# Mutating a minibinder against a Pristionchus NTR domain-containing protein

The site on this NTR domain-containing protein from Pristionchus consists mostly of loops that mix nonpolar and charged side chains. A binder must displace water from this uneven surface without leaving polar groups unpaired. All structures and effects here come from computation, not experiment.

Target: MKIVVKPPKETFCDADWVSHIRLLTKEVGELVPGSPQGIENIRYEVEHVEVFKKPTDVDALSTEIFGSSLGDLRLEEGKEYLLCGRVKDGKLSCAACGQVKPEEVYLLVAEWNEIPASFIEEMKNFE

Starting binder: QIFNSFEDIEEFIEEAKEIAQEQWEQGDGKDEILLLIFGFLDDLKKAVEDAKNGKMDLKDLFYYAYYILDYLVENGIIEFV

This is the structural model for those sequences.
């Protein structure tokens, strides 16, 4: 067993979408069926300020993003983040791991104002 | 399947905690992914204790342990070598 630590470029390449978002609302949804610890789905409603990566088969990213109380990112309404994730069952998902961020940011996700402009320019050249 | 006994879950907890602790010490102890992993392992350890004391159904314990493991693997946090 090995704990995976990915550099930002690999994380970007593995993500289905990467976006500068502003969190509008965070809604704790239904319990995951059969969860004895009360794991909940979380629905984020966002504004996409700038999209860096999206699936090739869509014109625009959905404004709904789904996460879980297991590994809650602790996003705050009204704040802006660099957020990324996968497409799962036709929906945007995000998780505690696999967030594109500067290596010096130790938090699960980077608040937009914590990201150096040099990192954003570098990220635009990830393949 | 992956977990068939309390011992299987306890071995997973101890192995993952040891690996996370080593990376925590090497990485100056400021990686929130490692903090998340420690949190999951503590929650799972408590669930094992609850099940041993009859406070939690064994079926629910194994589901929870699998859910955590699947979350960690599916989201690329851990890999089996």
């Amino acid at each position: 067993m090995k704990i995976v630590v990915k550099p930002p470029k690999e994380t970007f390449c593995d993500a289905d979408w990467v976006s500068h978002i502003r969190l509008l609302t965070k809604e704790v949804g239904e319990l995951v069926p059969g969860s004895p610890q009360g794991i909940e789905n979380i629905r984020y409603e966002v504004e996409h300020v700038e999209v860096f990566k999206k699936p090739t088969d869509v014109d625009a990213l959905s404004t709904e993003i789904f996460g879980s109380s297991l590994g809650d990112l602790r996003l705050e309404e009204g704040k802006e983040y660099l957020l990324c994730g996968r497409v799962k069952d036709g929906k945007l998902s995000c998780a505690a791991c696999g967030q594109v961020k500067p290596e010096e940011v130790y938090l699960l996700v980077a608040e937009w104002n914590e990201i150096p402009a040099s990192f954003i320019e570098e990220m635009k050249n990830f393949e | 399947q992956i977990f068939n006994s309390f011992e299987d879950i306890e071995e997973f907890i101890e192995e993952a905690k040891e690996i996370a602790q080593e990376q925590w010490e090497q990485g100056d102890g400021k990686d929130e992914i490692l903090l998340l992993i420690f949190g999951f392992l503590d929650d799972l350890k408590k669930a094992v204790e609850d099940a041993k004391n009859g406070k939690m159904d064994l079926k629910d314990l194994f589901y929870y342990a699998y859910y955590i493991l699947d979350y960690l693997v599916e989201n690329g946090i851990i890999e089996f070598v």

Each step mutates the working design, initially this 81-residue binder, and is compared with it.

## Step 1: K30E and F40Y

Binder Lys30 lies in a loop and Phe40 in helix 2. Their contacts are unknown because the starting design cannot be placed reliably on the target. The variant is predicted to bind more weakly and is dropped. Its placement is also uncertain, so contacts offer no explanation.

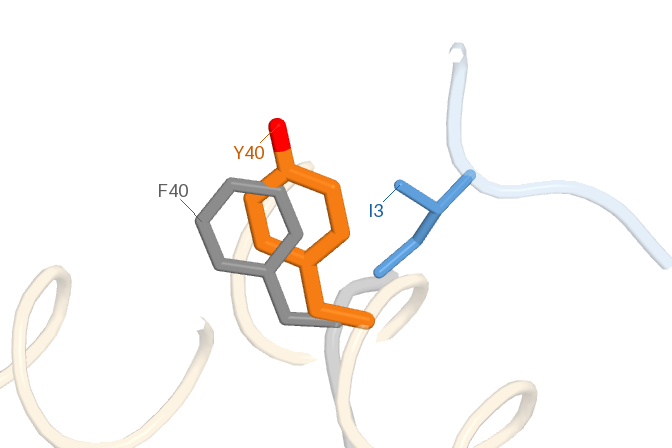
F40Y near target Ile3, with the old binder overlaid on the new pose (old side chain gray, new orange, target blue). Each close-up shows one of several predicted models, with close polar atoms joined by dashes; the discussion ignores those that don't recur across predictions.

## Step 2: E15D and I33V

These mutations shorten binder Glu15 in helix 1 and Ile33 in helix 2, neither with known partners. Predicted binding is about the same. The pose stays unresolved, and neither is kept.

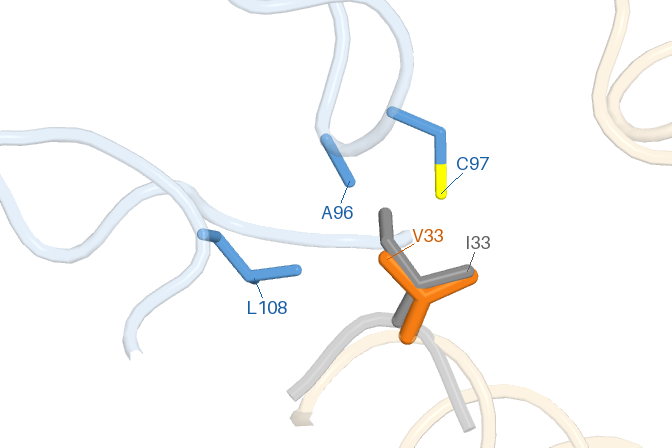
I33V with target Ala96, Cys97 and Leu108.

## Step 3: E15I and F80M

Binder Glu15 loses its charge and loop residue Phe80 its ring, with no contacts established for either. Weaker binding is predicted, for reasons the uncertain pose cannot reveal. The starting design stands.

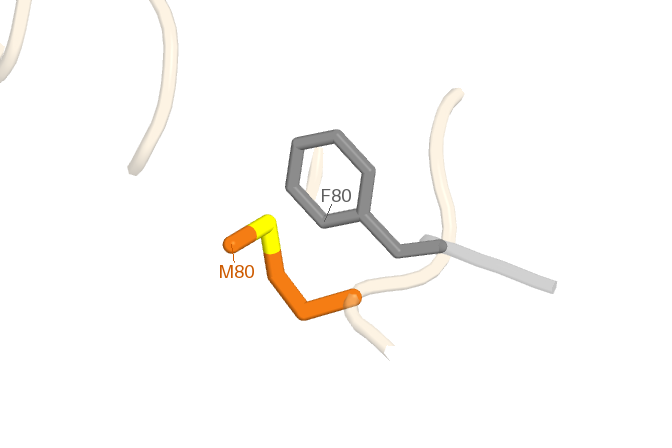
F80M, with the old binder overlaid on the new pose and no target residue close enough to draw.

## Step 4: F40A and Y67N

Binder Phe40 and helix 3 residue Tyr67, their partners still unknown, give up their rings. This variant is expected to bind more weakly and is discarded. Again, no dependable pose explains why.

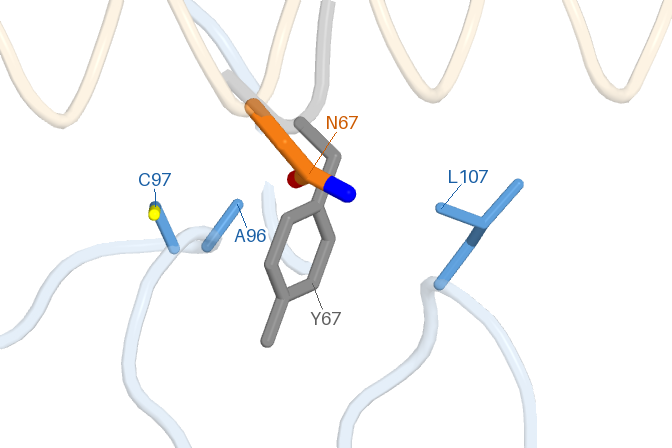
Y67N with target Ala96, Cys97 and Leu107, the old binder overlaid on the new pose.

## Step 5: I77A

Binder Ile77, in the C-terminal loop, has no assignable contacts. The mutant is predicted to bind more tightly and becomes the working design. A credible pose emerges, with Ala77 against target Cys97 and its backbone hydrogen-bonded to that of target Val4. The smaller side chain probably lets the backbones approach.

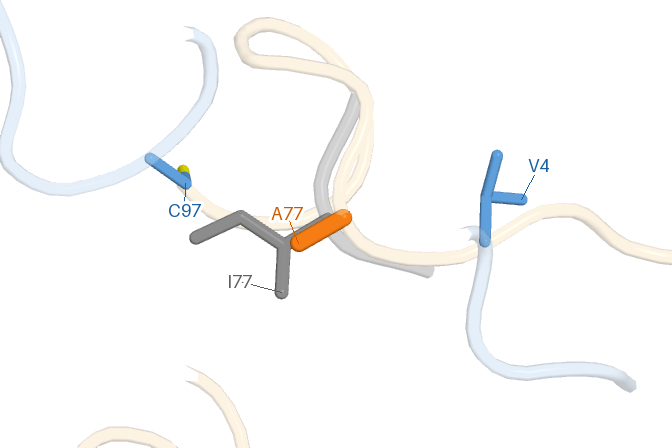
I77A with target Val4 and Cys97.

## Step 6: Y67M

Binder Tyr67 rests on target Ile39 and Leu70. Methionine leaves predicted binding essentially unchanged and is not adopted. It touches only Ile39, and binder Tyr63 loses target Ser35, so the lost contacts appear dispensable.

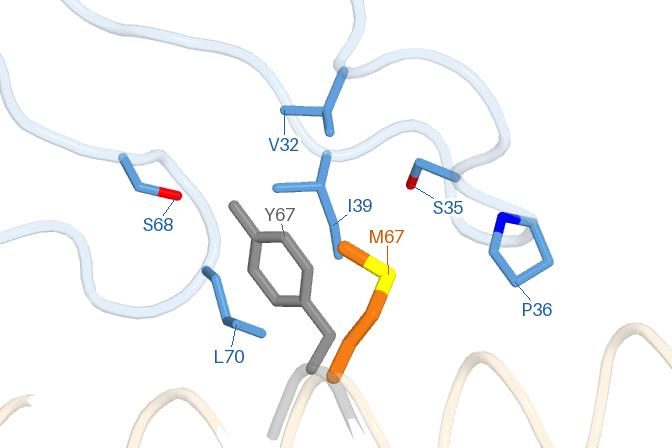
Y67M with target Val32, Ser35, Pro36, Ile39, Ser68 and Leu70.

## Step 7: A16M and K30R

Binder Ala16, in helix 1, touches target Met1, while Lys30 touches target Val5. Together the mutations are predicted to make binding much tighter, and both are kept.

Met16 reaches target Ile3 as well as Met1. Arg30 retains Val5 but sits near the like charge of target Lys101. Binder Gln23 gains a hydrogen bond to the Ile3 backbone, and binder Glu32 a salt bridge with Lys101. Fuller burial of the target's N-terminus may help, although neither mutation is tested alone.

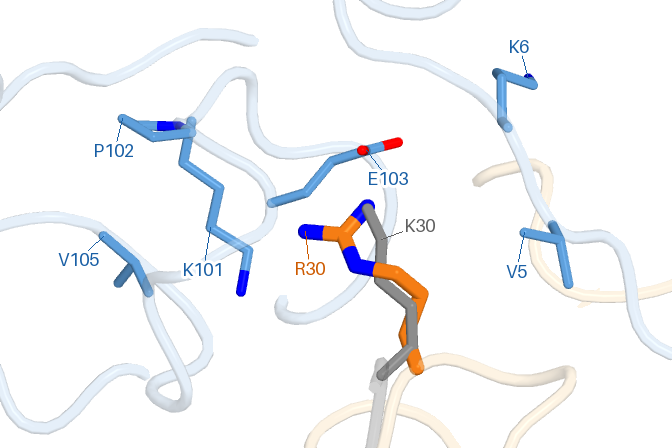
K30R with target Val5, Lys6, Lys101, Pro102, Glu103 and Val105.

## Step 8: L36H

Binder Leu36, in helix 2, lies against target Ala96. With histidine, the design is predicted to bind far more weakly, so leucine stays. No reliable pose remains, suggesting that a polar ring fits this nonpolar contact poorly.

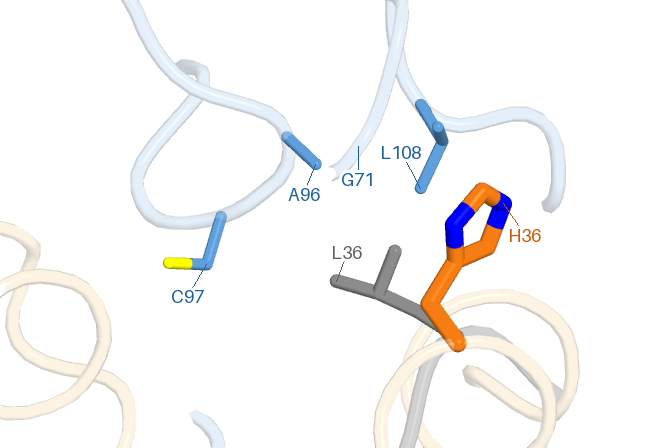
L36H with target Gly71, Ala96, Cys97 and Leu108.

## Step 9: I19Q and V81D

Binder Ile19, in helix 1, contacts target Met1 and Ile3, and the terminal Val81 contacts target Lys2. Tighter binding is predicted, and the pair enters the working design.

Gln19 hydrogen-bonds to the backbone of Met1 and Ile3 while touching Lys2 and Ile3. Asp81 touches Met1 and bonds to its backbone. Binder Glu32 trades its Lys101 bridge for hydrogen bonds to the target backbone at Tyr106 and Leu108, and binder Ile33 meets Leu108. Binder Glu15 leaves Met1, and Arg30 moves clear of Lys101. Pairing exposed backbone plausibly explains the gain, but the credit cannot be divided.

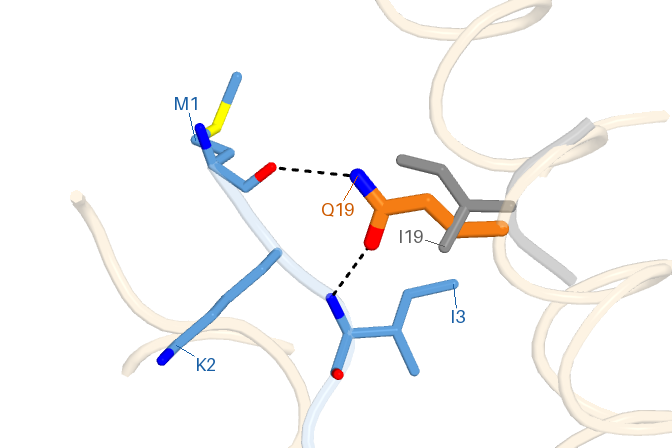
I19Q with target Met1, Lys2 and Ile3.

## Step 10: F38L

Binder Phe38, in helix 2, has no lasting target contact. The predicted affinity holds level, and the mutation is set aside. Leu38 likewise stays out of the interface, which probably explains the tolerance. Elsewhere, binder Asp31 gains target Val5 and binder Tyr64 loses target Ile39.

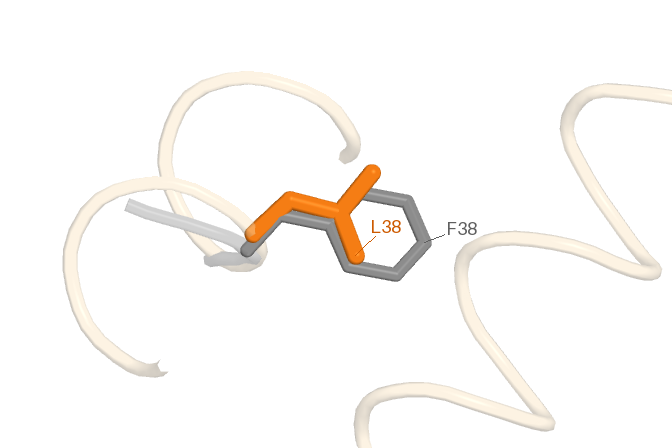
F38L, with no target residue close enough to draw.

## Step 11: Y71M and D81W

Binder Tyr71, in helix 3, hydrogen-bonds to the target backbone at Leu70 and Ala96 and nestles against Leu70, Ala95 and Cys97. Binder Asp81 bonds to target Met1. The variant is predicted to bind much more weakly and is rejected.

Met71 only grazes the tyrosine's packing partners, and Trp81 lies against target Lys2. Binder Glu32 and Ile33 also lose their backbone bonds and Leu108 contact, respectively. Lost hydrogen bonding is a likely cause, though either mutation could dominate.

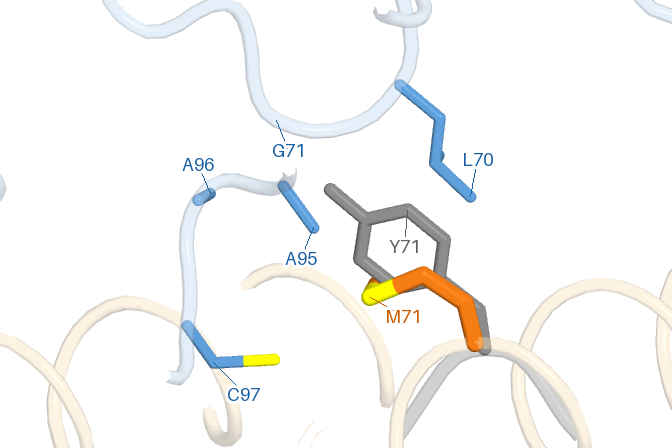
Y71M with target Leu70, Gly71, Ala95, Ala96 and Cys97.

## Step 12: Q23L and E49R

Binder Gln23, in helix 1, hydrogen-bonds to the target Ile3 backbone, while Glu49, in helix 2, has no persistent partner. The pair is expected to bind more tightly and is carried forward.

Leu23 makes a nonpolar contact with Ile3, Arg49 remains uninvolved in direct contacts, and binder Tyr64 loses target Ile39. Covering Ile3 may be worth more than the former hydrogen bond, but the charge reversal could also contribute.

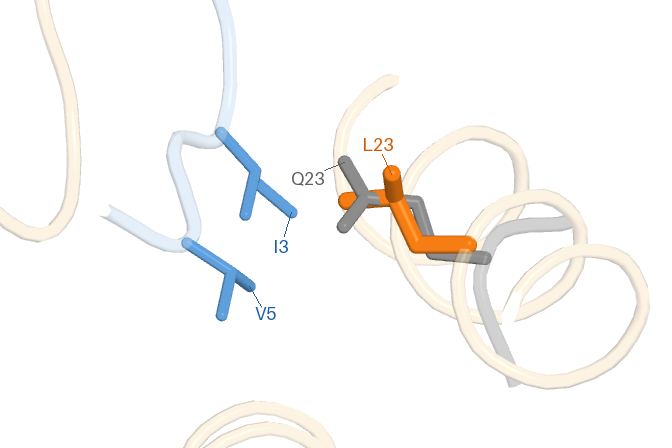
Q23L with target Ile3 and Val5.

## Step 13: L34G and F40H

In binder helix 2, Leu34 brushes target Ile3 and Val5, and Phe40 covers target Leu70 and Gly71. Predicted binding is far weaker, and both mutations are dropped.

Gly34 has no stable contact. His40 touches Leu70 and bonds to its backbone, while binder Tyr71 loses its own bond there. Binder Met16 loses target Ile3, and binder Ile33 loses target Cys97. Glycine may loosen the helix, or histidine may compete with Tyr71.

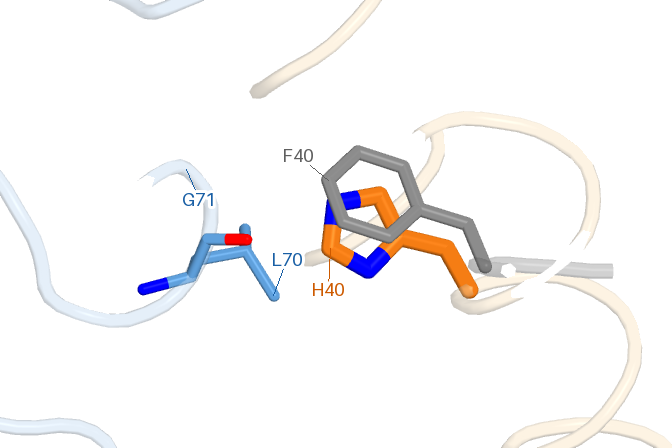
F40H with target Leu70 and Gly71.

## Step 14: Y63S and A77W

Binder Tyr63, in helix 3, lies over target Gly34 and Pro36, while Ala77 engages target Val4 and Cys97. The design is predicted to bind much more weakly, so neither is retained.

Ser63 scarcely reaches Gly34. Trp77 keeps alanine's contacts, but binder Ile37 and Ile78 lose target Ile3. Binder Leu36 shifts from target Ala96 to Gly71, and binder Leu23 gains target Val5. Crowding at position 77 would agree with step 5, although losing the tyrosine may matter too.

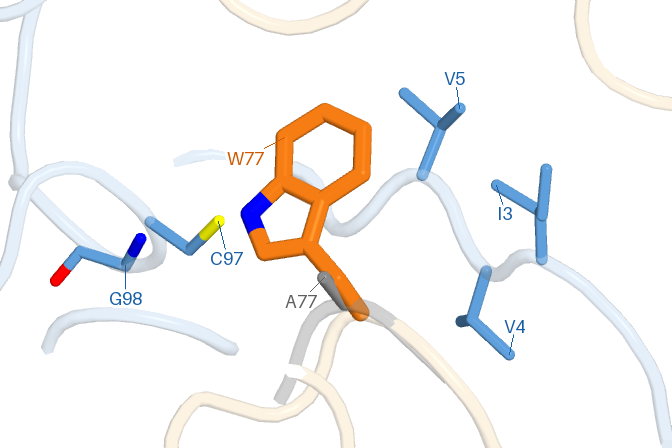
A77W with target Ile3, Val4, Val5, Cys97 and Gly98.

## Step 15: I2L and E79W

Binder loop residue Ile2 lightly touches target Met1. Binder Glu79, in the C-terminal loop, pairs backbones with target Lys2, touches Val4 and forms a salt bridge with Lys6, despite the nearby target Glu10. Weaker binding is predicted, and the working design stands.

Leu2 settles against Met1, and Trp79 preserves the Lys2 and Val4 contacts. Losing the salt bridge may outweigh relief from the Glu10 repulsion, though the mutations are not separated.

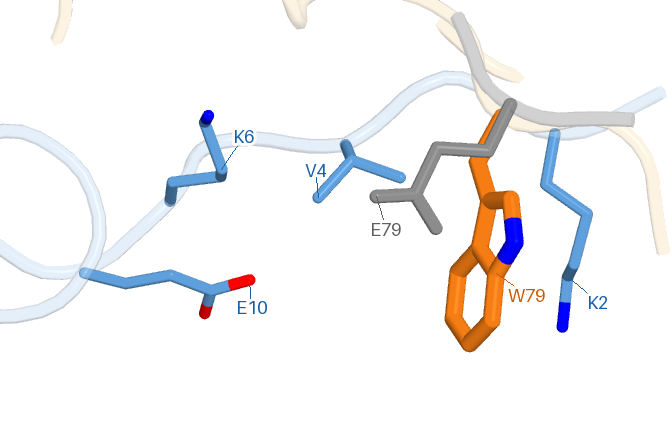
E79W with target Lys2, Val4, Lys6 and Glu10.

## Step 16: D31P and E32P

Binder loop residue Asp31 forms a salt bridge with target Lys101. Binder Glu32, starting helix 2, bridges to target Arg74, contacts Tyr106 through Leu108, and bonds to the backbone at Tyr106 and Leu108. The prolines make little difference to predicted binding and are not kept.

The polar links disappear, but Pro31 touches target Val5 and Pro32 retains Tyr106 and Leu107. Binder Ile33 moves from Leu108 to Val5, binder Leu36 picks up Leu108, and binder Tyr63 bonds to the target Pro33 backbone. These gains may offset the losses.

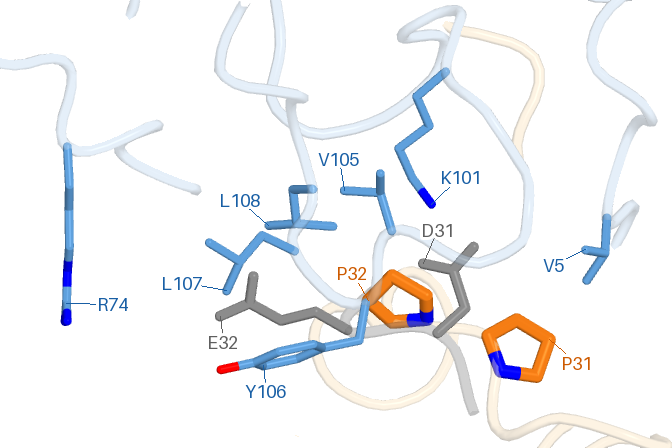
D31P and E32P with target Val5, Arg74, Lys101, Val105, Tyr106, Leu107 and Leu108.

## The resulting design

The best design comes from step 12 and carries A16M, I19Q, Q23L, K30R, E49R, I77A and V81D. It has a confidently modelled interface and is predicted to bind far more tightly than the start.

Final binder: QIFNSFEDIEEFIEEMKEQAQELWEQGDGRDEILLLIFGFLDDLKKAVRDAKNGKMDLKDLFYYAYYILDYLVENGAIEFD

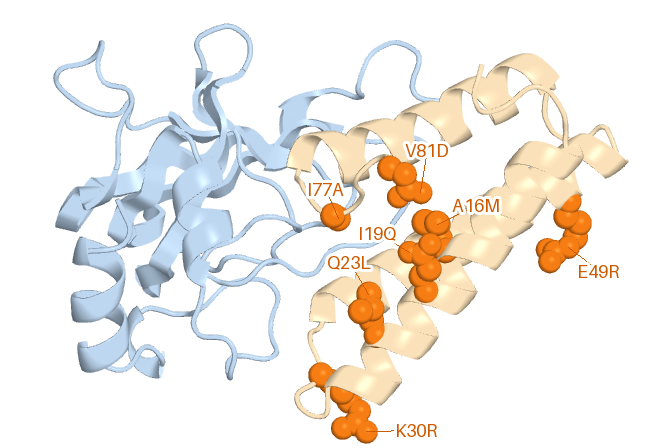
The final complex, with the target pale blue, the binder pale orange and side chains that differ from the start as orange spheres.

## What the target wants

The predictions favor a binder that covers the target's N-terminal side chains and pairs with their backbone. Binder Met16 and Leu23 supply nonpolar cover for Ile3, Gln19 supplies an amide for the backbone, and Ala77 and Glu79 run alongside Val4 and Lys2. Position 79 appears to prefer an acid facing target Lys6.

Around target Leu70 and Ala95 through Cys97, the models favor nonpolar Leu36 and Phe40 and a hydrogen-bonding Tyr71 on the binder. Binder Tyr63 covers target Pro36, whereas positions 31, 32, 38 and 67 tolerate some substitution.

Single mutations argue most directly for a small residue at binder position 77 and against histidine at 36. Paired mutations suggest avoiding glycine at 34, histidine at 40, loss of the tyrosines at 63 and 71, and tryptophan at 77, 79 or 81.